The target is a WG repeat-containing protein from Bacteroidota, possibly a single domain of it. Its site combines short strands with neighbouring loops and presents aromatic, polar and charged side chains to the binder, a 113-residue nanobody. All structures and binding changes described here are computed predictions, not experimental observations.

Target sequence: MLKKTKQILTVLTLACNFGCNCSSNSLSGLSSNNIQVDREYASIILSNGEDRLKMITYDSNPKFGSKCGFVNSFGDTVINFGKYEVFDTVNFQSYAIVKGENGIHGINRNGQIMFDAYLYGDFQLDEFSDGLLRVERNGKIGFINKKGEIVIQCQFECAENFENGQAKVALECNYNSTIMNQVEMKSNNWYFINKKGNKIKTPKHSL

Starting nanobody: QVQLQESGGGLVQPGGSLRLSCAASGTDSGINNMGWYRQAPGKERELVASIMSSGRLEYAESVEGRFTISRDNVKNTLYLQMNSLKPEDTAMYYCRDYLHDSWGQGTQVTVSS

In silico complex, binder last:
């Protein structure tokens, strides 16, 4: 389980003398100390039956944070109650946006996380524009179609939404760290892509 | 439930600076999606700045270039550095943990003269 470098780090900090959580949960939870660990992401599952999964909940008016589960049209539990919580209204055809333990996620019909939601401003979910929606995997931005399929792989550190068939993106956005973990995003490498994710020339000469 | 406690407010002259802190406790998942809000008397609460788990930042137009949001995930503390303060920045300032739907009780910032 531990890599050689992490085992050396664990020996140096085995006494748990600084900021690491040392409870039995904390040994598995050392990832909370700013070490970035890639999440394993699932793919979309084709829904040939087209049956919407039905949410089950104890709340008559489910709201943000209400525990939920999902059943198929036969009443079988497909996603156990309490695995996720409600983020917003759910229309679970091929995917749903749900609240998980550590974020807001897009899940497939098996309840596996496919992507992290792109959130902005007042914790708002992004909106489809030109039939594409920004999503994230491990802090990189990509785009899904309305079925929830990733059609532009998550690769950009910065991306604007599509407008008129084009989006402004950057593979790298520079982060400036300060003493207090202050984050500023900058990029000198903005460019445009089409809806297939291919680089295009700067749009129309408006000058 | 996550508990949030703001500090660092006070009385300051125009052009001055303050640094607000928001200490979080009672969370296993940390403070990944956070915001600062303010409410002046007789006005609605408004978003000042937010920071998402990705590190993405957003600012209200009225504070952009003057305020800086940041967080320390080791100390579970959110910060707002406020520079070049103006009388219209006078308000009660609140932090919010979006994922846990939690608010602090607020800290007063008064920019007078």
């Amino acid at each position: 389980m531990l890599k050689k470098t992490k085992q050396i780090l664990t020996v140096l900090t085995l006494a748990c003398n600084f900021g690491c959580n040392c409870s039995s949960n904390s040994l598995s939870g050392l990832s909370s100390n700013n070490i970035q660990v890639d999440r394993e992401y699932a793919s979309i599952i084709l829904s040939n039956g087209e049956d919407r999964l039905k949410m089950i909940t104890y709340d008559s008016n489910p709201k943000f944070g209400s525990k939920c589960g999902f059943v198929n049209s036969f009443g079988d539990t497909v996603i156990n109650f309490g695995k996720y919580e409600v983020f917003d209204t759910v229309n679970f055809q091929s995917y749903a946006i749900v609240k998980g333990e550590n974020g807001i996620h897009g899940i497939n019909r098996n309840g596996q996380i496919m992507f992290d939601a792109y959130l902005y401003g007042d914790f708002q979910l992004d909106e489809f524009s030109d039939g594409l929606l920004r999503v994230e995997r491990n802090g990189k931005i990509g785009f899904i179609n309305k079925k929830g399929e990733i059609v532009i792989q998550c690769q950009f550190e910065c991306a604007e939404n599509f407008e008129n068939g084009q989006a402004k993106v950057a593979l790298e956005c520079n982060y400036n760290s300060t003493i207090m973990n202050q984050v500023e995003m900058k990029s000198n490498n903005w460019y445009f892509i089409n809806k297939k994710g291919n680089k295009i020339k700067t749009p129309k000469h408006s000058l | 439930q996550v508990q949030l406690q703001e500090s660092g407010g006070g009385l300051v002259q125009p052009g001055g600076s303050l640094r607000l802190s928001c200490a979080a406790s009672g969370t296993d998942s940390g403070i990944n999606n956070m915001g600062w809000y303010r409410q002046a008397p007789g006005k609605e609460r408004e978003l000042v700045a937010s920071i998402m788990s990705s590190g993405r930042l957003e600012y209200a137009e009225s504070v952009e270039g003057r305020f800086t949001i940041s967080r320390d995930n080791v100390k579970n503390t959110l910060y707002l550095q406020m520079n070049s303060l103006k009388p219209e920045d006078t308000a009660m300032y609140y932090c919010r943990d979006y994922l846990h739907d939690s608010w602090g009780q607020g800290t007063q910032v008064t920019v007078s003269s």

Numbering is sequential along each chain and follows no antibody scheme. Initially, the nanobody's CDR2 lies along target Y118 to F123 and reaches E136, while CDR3 meets target F64, K99, N102, G103, D122 and F123. All swaps are in the nanobody, and each mutant is built on and compared with the template, the best design so far.

## Mutant 1

S50N+Y98W+L99M has a positive predicted effect. In CDR3, Y98 touches target D122 and F123, whereas W98 contacts F64, F87, I104, L119 and F123, a hydrophobic cluster suited to its larger ring. M99 trades target N102 for I104 and adds a backbone hydrogen bond to K99. In CDR2, N50 keeps the hydrogen bond to the target G121 backbone and also meets F123.

The pose shifts, bringing binder M52 against target Y120 and letting binder S54 hydrogen-bond to E136. Better hydrophobic burial probably contributes, although no swap is isolated. This mutant becomes the template.

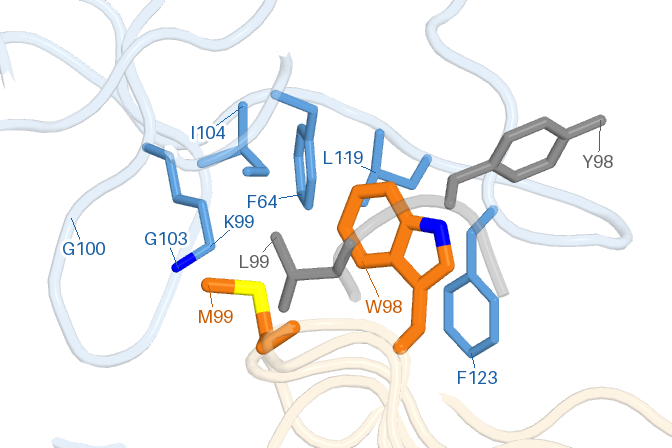
L99M and Y98W near target F64, K99, I104, L119 and F123, with old side chains gray, new ones orange and target residues blue. Dashes in these pictures mark polar contacts in a single prediction; a bond that most other predictions lack is treated as absent in the text.

## Mutant 2

For L57S+Y59H, the predicted effect is positive. The old CDR2 residues only graze the target around N176, and S57 likewise only brushes S177. H59, however, forms backbone-to-backbone hydrogen bonds with target T178 and M180 as the pose shifts, and framework L47 gains contact with target D122. Since these bonds use main-chain atoms, the swaps may help by letting the two loops settle together. Both enter the template.

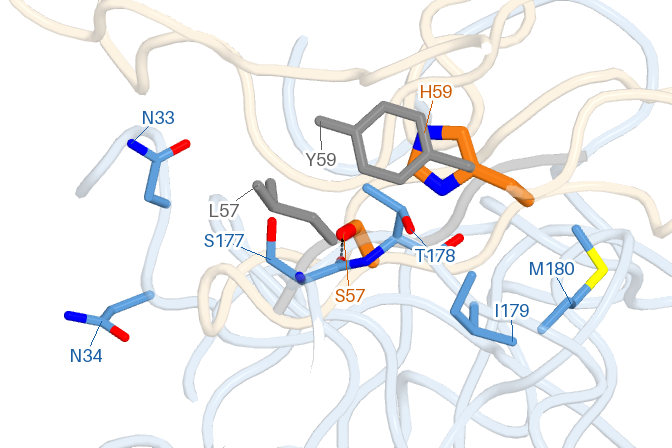
Y59H and L57S beside target S177 to M180.

## Mutant 3

N50S+S57K+E58V gives a negative predicted effect. S50 retains the contacts with target G121 and F123, and K57 is as peripheral as the serine it replaces. The clearest loss is at CDR2 position 58: glutamate lies against target Y120 and M180 and hydrogen-bonds to the G121 backbone, while valine, short and nonpolar, merely skims G121 in a shifted pose. The template is unchanged.

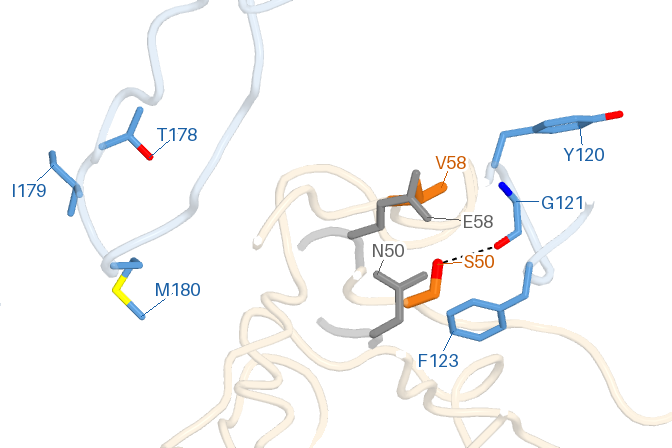
E58V and N50S with target Y120, G121, F123 and M180.

## Mutant 4

The predicted effect of S29G+R56D is strongly negative, and no reliable pose emerges. In the template, CDR1 S29 touches target E101. CDR2 R56 does much more, resting on target Y118, hydrogen-bonding to it and to the L119 backbone, and forming a salt bridge with E136. Aspartate has neither the reach nor the charge for this role, making it the likelier cause.

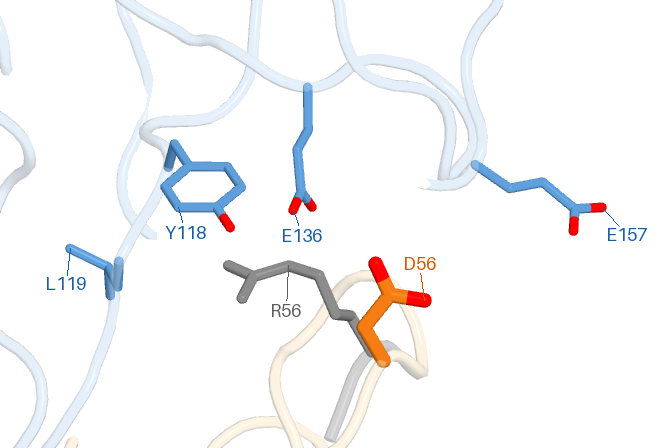
R56D overlaid on the template's pose near target Y118, L119 and E136.

## Mutant 5

With N32R+N33R+R56I, the predicted effect is again strongly negative. The complex cannot be modelled with confidence. Isoleucine cannot reproduce the polar bonds of R56, and long, charged arginines replace the CDR1 asparagines that sit against target N102 and F123. Either change could disrupt the fit.

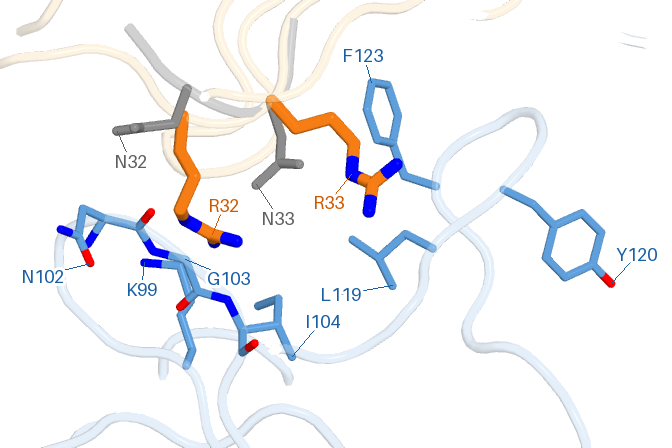
N32R and N33R overlaid on the template's pose near target N102 and F123.

## Mutant 6

G35Y+S54E+S57E produces a large negative predicted effect, with no dependable pose. E54 would put a negative charge where serine hydrogen-bonds to target E136, inviting repulsion. Tyrosine may also crowd target F123, which binder G35 just reaches, and E57 adds another charge near target S177.

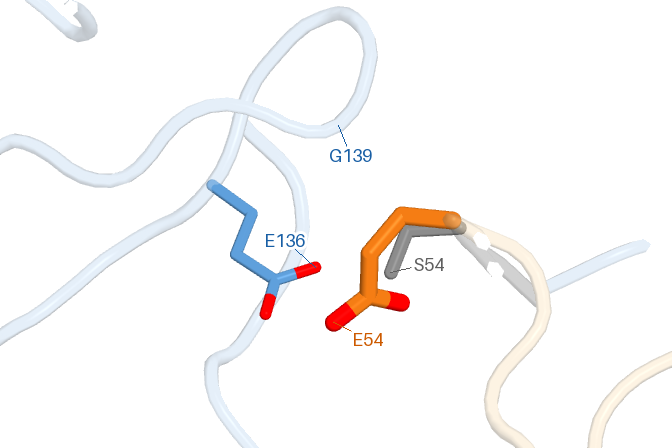
S54E overlaid on the template's pose beside target E136 and G139.

## Mutant 7

I51P+S54R is strongly negative in its predicted effect and leaves the binding mode uncertain. Binder I51 has little contact with target F123, but proline could distort the start of CDR2. Arginine complements target E136 in charge, yet may be too long for the place S54 occupies.

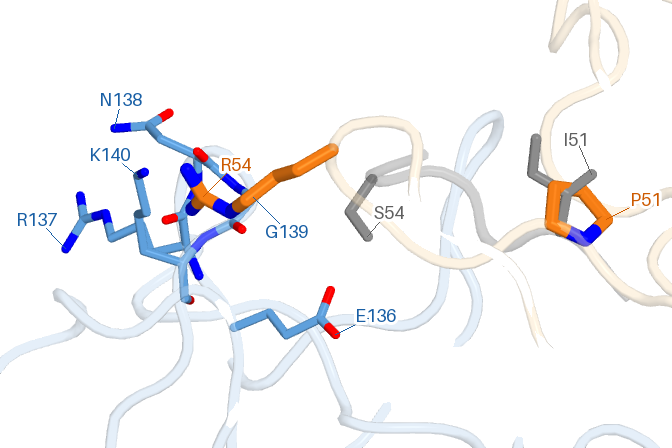
S54R and I51P overlaid on the template's pose near target E136 to K140.

## Mutant 8

For N33F+N50F+R56Y, the predicted effect is sharply negative. No convincing pose is found. Binder N33 and N50 already contact target F123, so extra rings may not fit. Phenylalanine also lacks the polar side chain that N50 presents to target G121, and Y56 cannot form the E136 salt bridge.

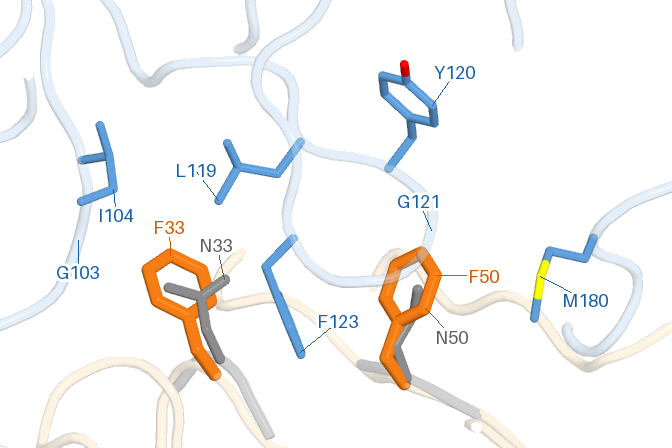
N33F and N50F overlaid on the template's pose around target G121 and F123.

## Mutant 9

S29R+S57N has an essentially neutral predicted effect. R29 adds a salt bridge with target E101, N57 hydrogen-bonds to S177 and the T178 backbone, and binder H59 gains contacts with S177 and I179. The contacts do not explain the lack of improvement, although new polar bonds often only replace bonds to water. Neither swap is kept.

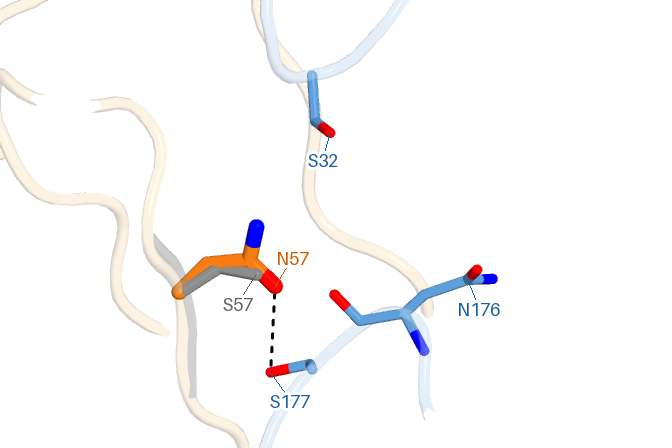
S57N near target N176 and S177, with the template laid onto the mutant's pose.

## Mutant 10

N32I+E58V+H59Y has a strongly negative predicted effect and no well-defined pose. V58 again removes the glutamate that bonds to target G121, while Y59 restores a residue that previously lacked the backbone pairing with T178 and M180. Together they may loosen this end of CDR2. The part played by I32, near target N102, is unresolved.

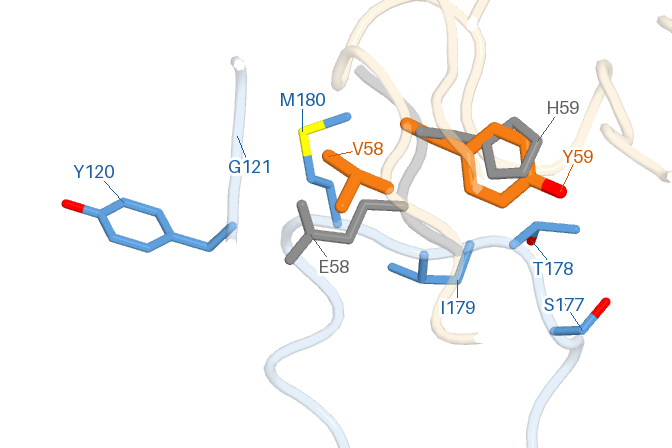
E58V and H59Y overlaid on the template's pose near target G121 and T178 to M180.

## Mutant 11

The predicted effect of R56Y+E58N+M99Y is heavily negative, with placement on the target uncertain. Y56 gives up the salt bridge to target E136, and N58, though polar, may be too short to span Y120, G121 and M180. In CDR3, a rigid ring replaces the flexible methionine lying against target K99, G103 and I104.

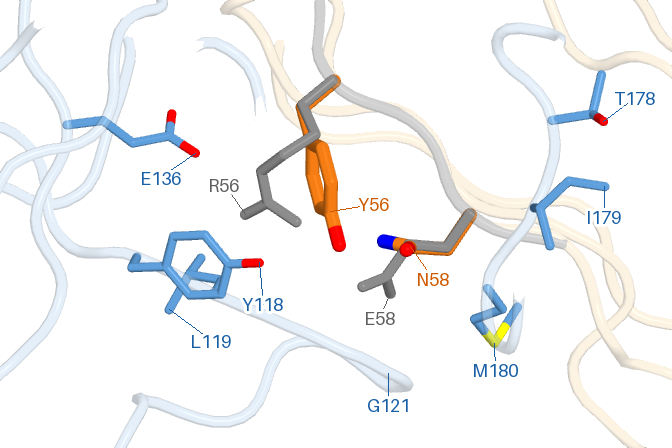
R56Y and E58N overlaid on the template's pose near target Y118, G121, E136 and M180.

## Mutant 12

S54R+E58L also has a large negative predicted effect. Here a pose is obtained, and R54 lies against target Q36, N138 and G139, hydrogen-bonding to N138 instead of E136. L58 touches target Y120 and G121 but loses the hydrogen bond and M180. Binder R56 gains target Y175, while CDR1 loses E101 and N102. The new contacts apparently fail to compensate for those lost.

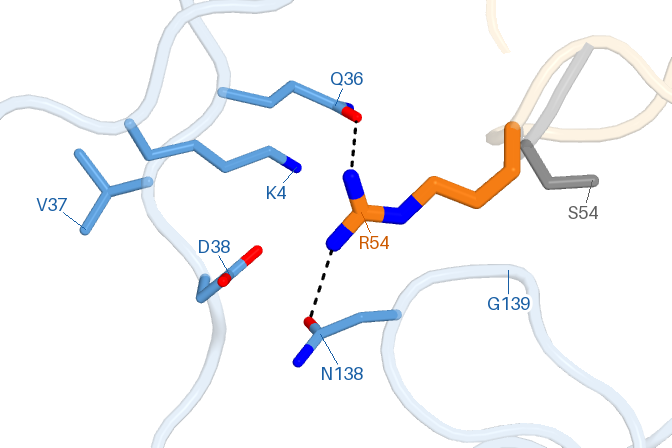
S54R near target Q36, N138 and G139, with the template laid onto the mutant's pose.

## Mutant 13

R56Y+S57E+R96L yields a strongly negative predicted effect and no trustworthy pose. Two salt bridges are removed, from R56 to target E136 and from CDR3 R96 to target D122. With E57 added near target S177, the binder's face becomes more negative, which probably suits these acidic partners poorly.

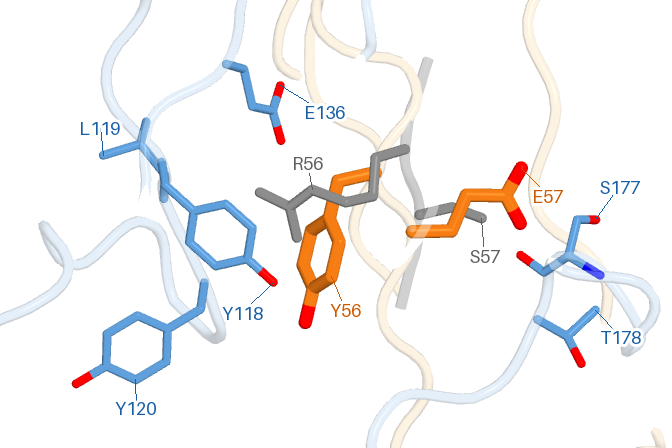
R56Y and S57E overlaid on the template's pose near target Y118, E136 and S177.

## Mutant 14

For N32V+I51T, the predicted effect is negligible. V32 preserves the contact with target N102, and T51 stays marginal to F123. Neither original side chain appears essential, suggesting that the similar isoleucine at position 32 is not the main problem in mutant 10. The template stays as it is.

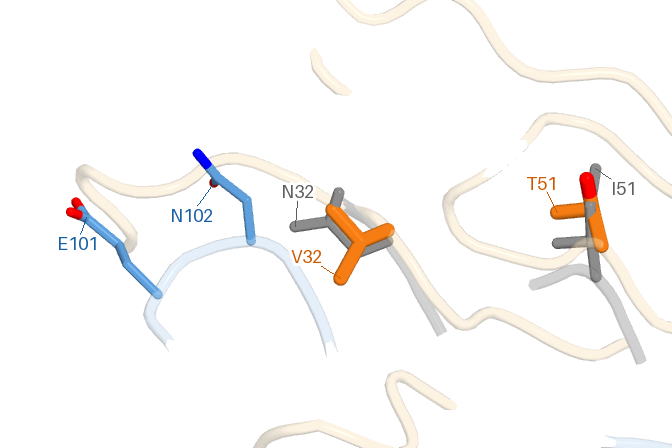
N32V and I51T, shown with target E101 and N102.

## Mutant 15

With N32D+G35H+E58L, the predicted effect is strongly negative and the pose unresolved. Leucine cannot supply the side-chain hydrogen bonding of E58 near target G121. Histidine adds bulk near target F123, and D32 brings a negative charge to the loop carrying target E101. Their separate contributions are unknown.

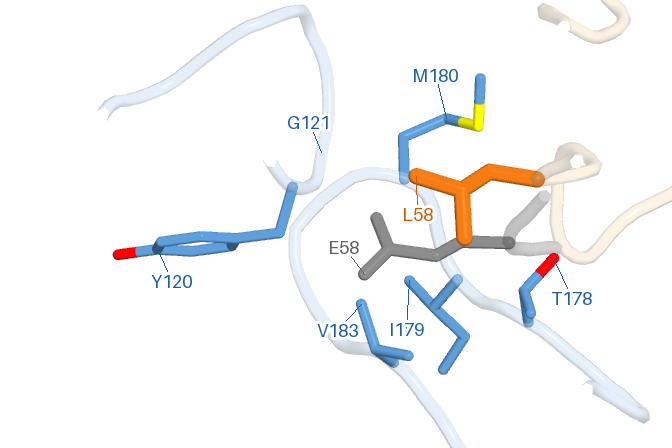
E58L with target Y120, G121 and M180.

## Mutant 16

N50G+S54A has a large negative predicted effect. G50 makes no persistent target contact, and A54 only grazes target E136 and G139, so both hydrogen bonds are gone. The pose shifts and binder R56 picks up target Y175. Since these swaps only remove atoms, the result suggests that at least one of the two small polar side chains actively holds CDR2 in place.

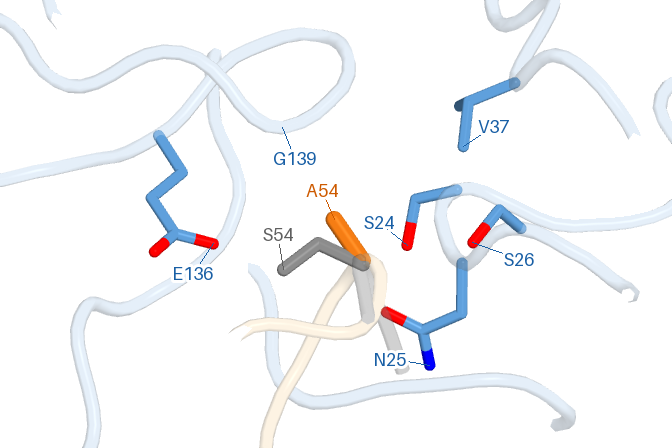
S54A near target E136 and G139, with the template laid onto the mutant's pose.

## What the target favors

The best design is mutant 2, carrying S50N+L57S+Y59H+Y98W+L99M. Its interface is modelled with confidence, and its predicted binding is far better than that of the starting nanobody.

Final nanobody: QVQLQESGGGLVQPGGSLRLSCAASGTDSGINNMGWYRQAPGKERELVANIMSSGRSEHAESVEGRFTISRDNVKNTLYLQMNSLKPEDTAMYYCRDWMHDSWGQGTQVTVSS

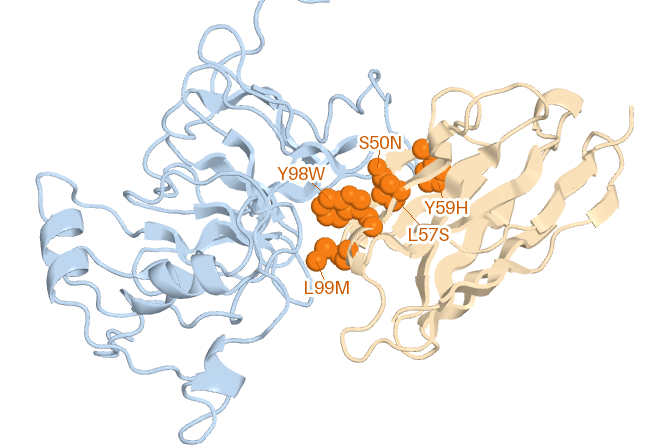
The final complex, with the target pale blue, the binder pale orange and side chains that differ from the start as orange spheres.

The predictions favor a large aromatic at binder position 98, against the target's F64, F87, I104, L119 and F123 cluster, and a flexible hydrophobic residue at 99. In CDR2 they favor asparagine at 50 for target G121, serine at 54 for E136, arginine at 56 for Y118, L119 and E136, and glutamate at 58 for Y120, G121 and M180. Binder M52 adds hydrophobic packing, H59 pairs with the backbone of target T178 and M180, and binder R96 and framework Y37 engage target D122.

Binder positions 29, 32, 51 and 57 accept some substitutions without predicted gain. Every mutant replacing S54, R56 or E58 fares worse, although always alongside other swaps. The predictions therefore favor preserving this polar network and avoiding added negative charge near target E136, the loss of either arginine salt bridge, and extra bulk at binder positions 33, 35 and 50 around target F123.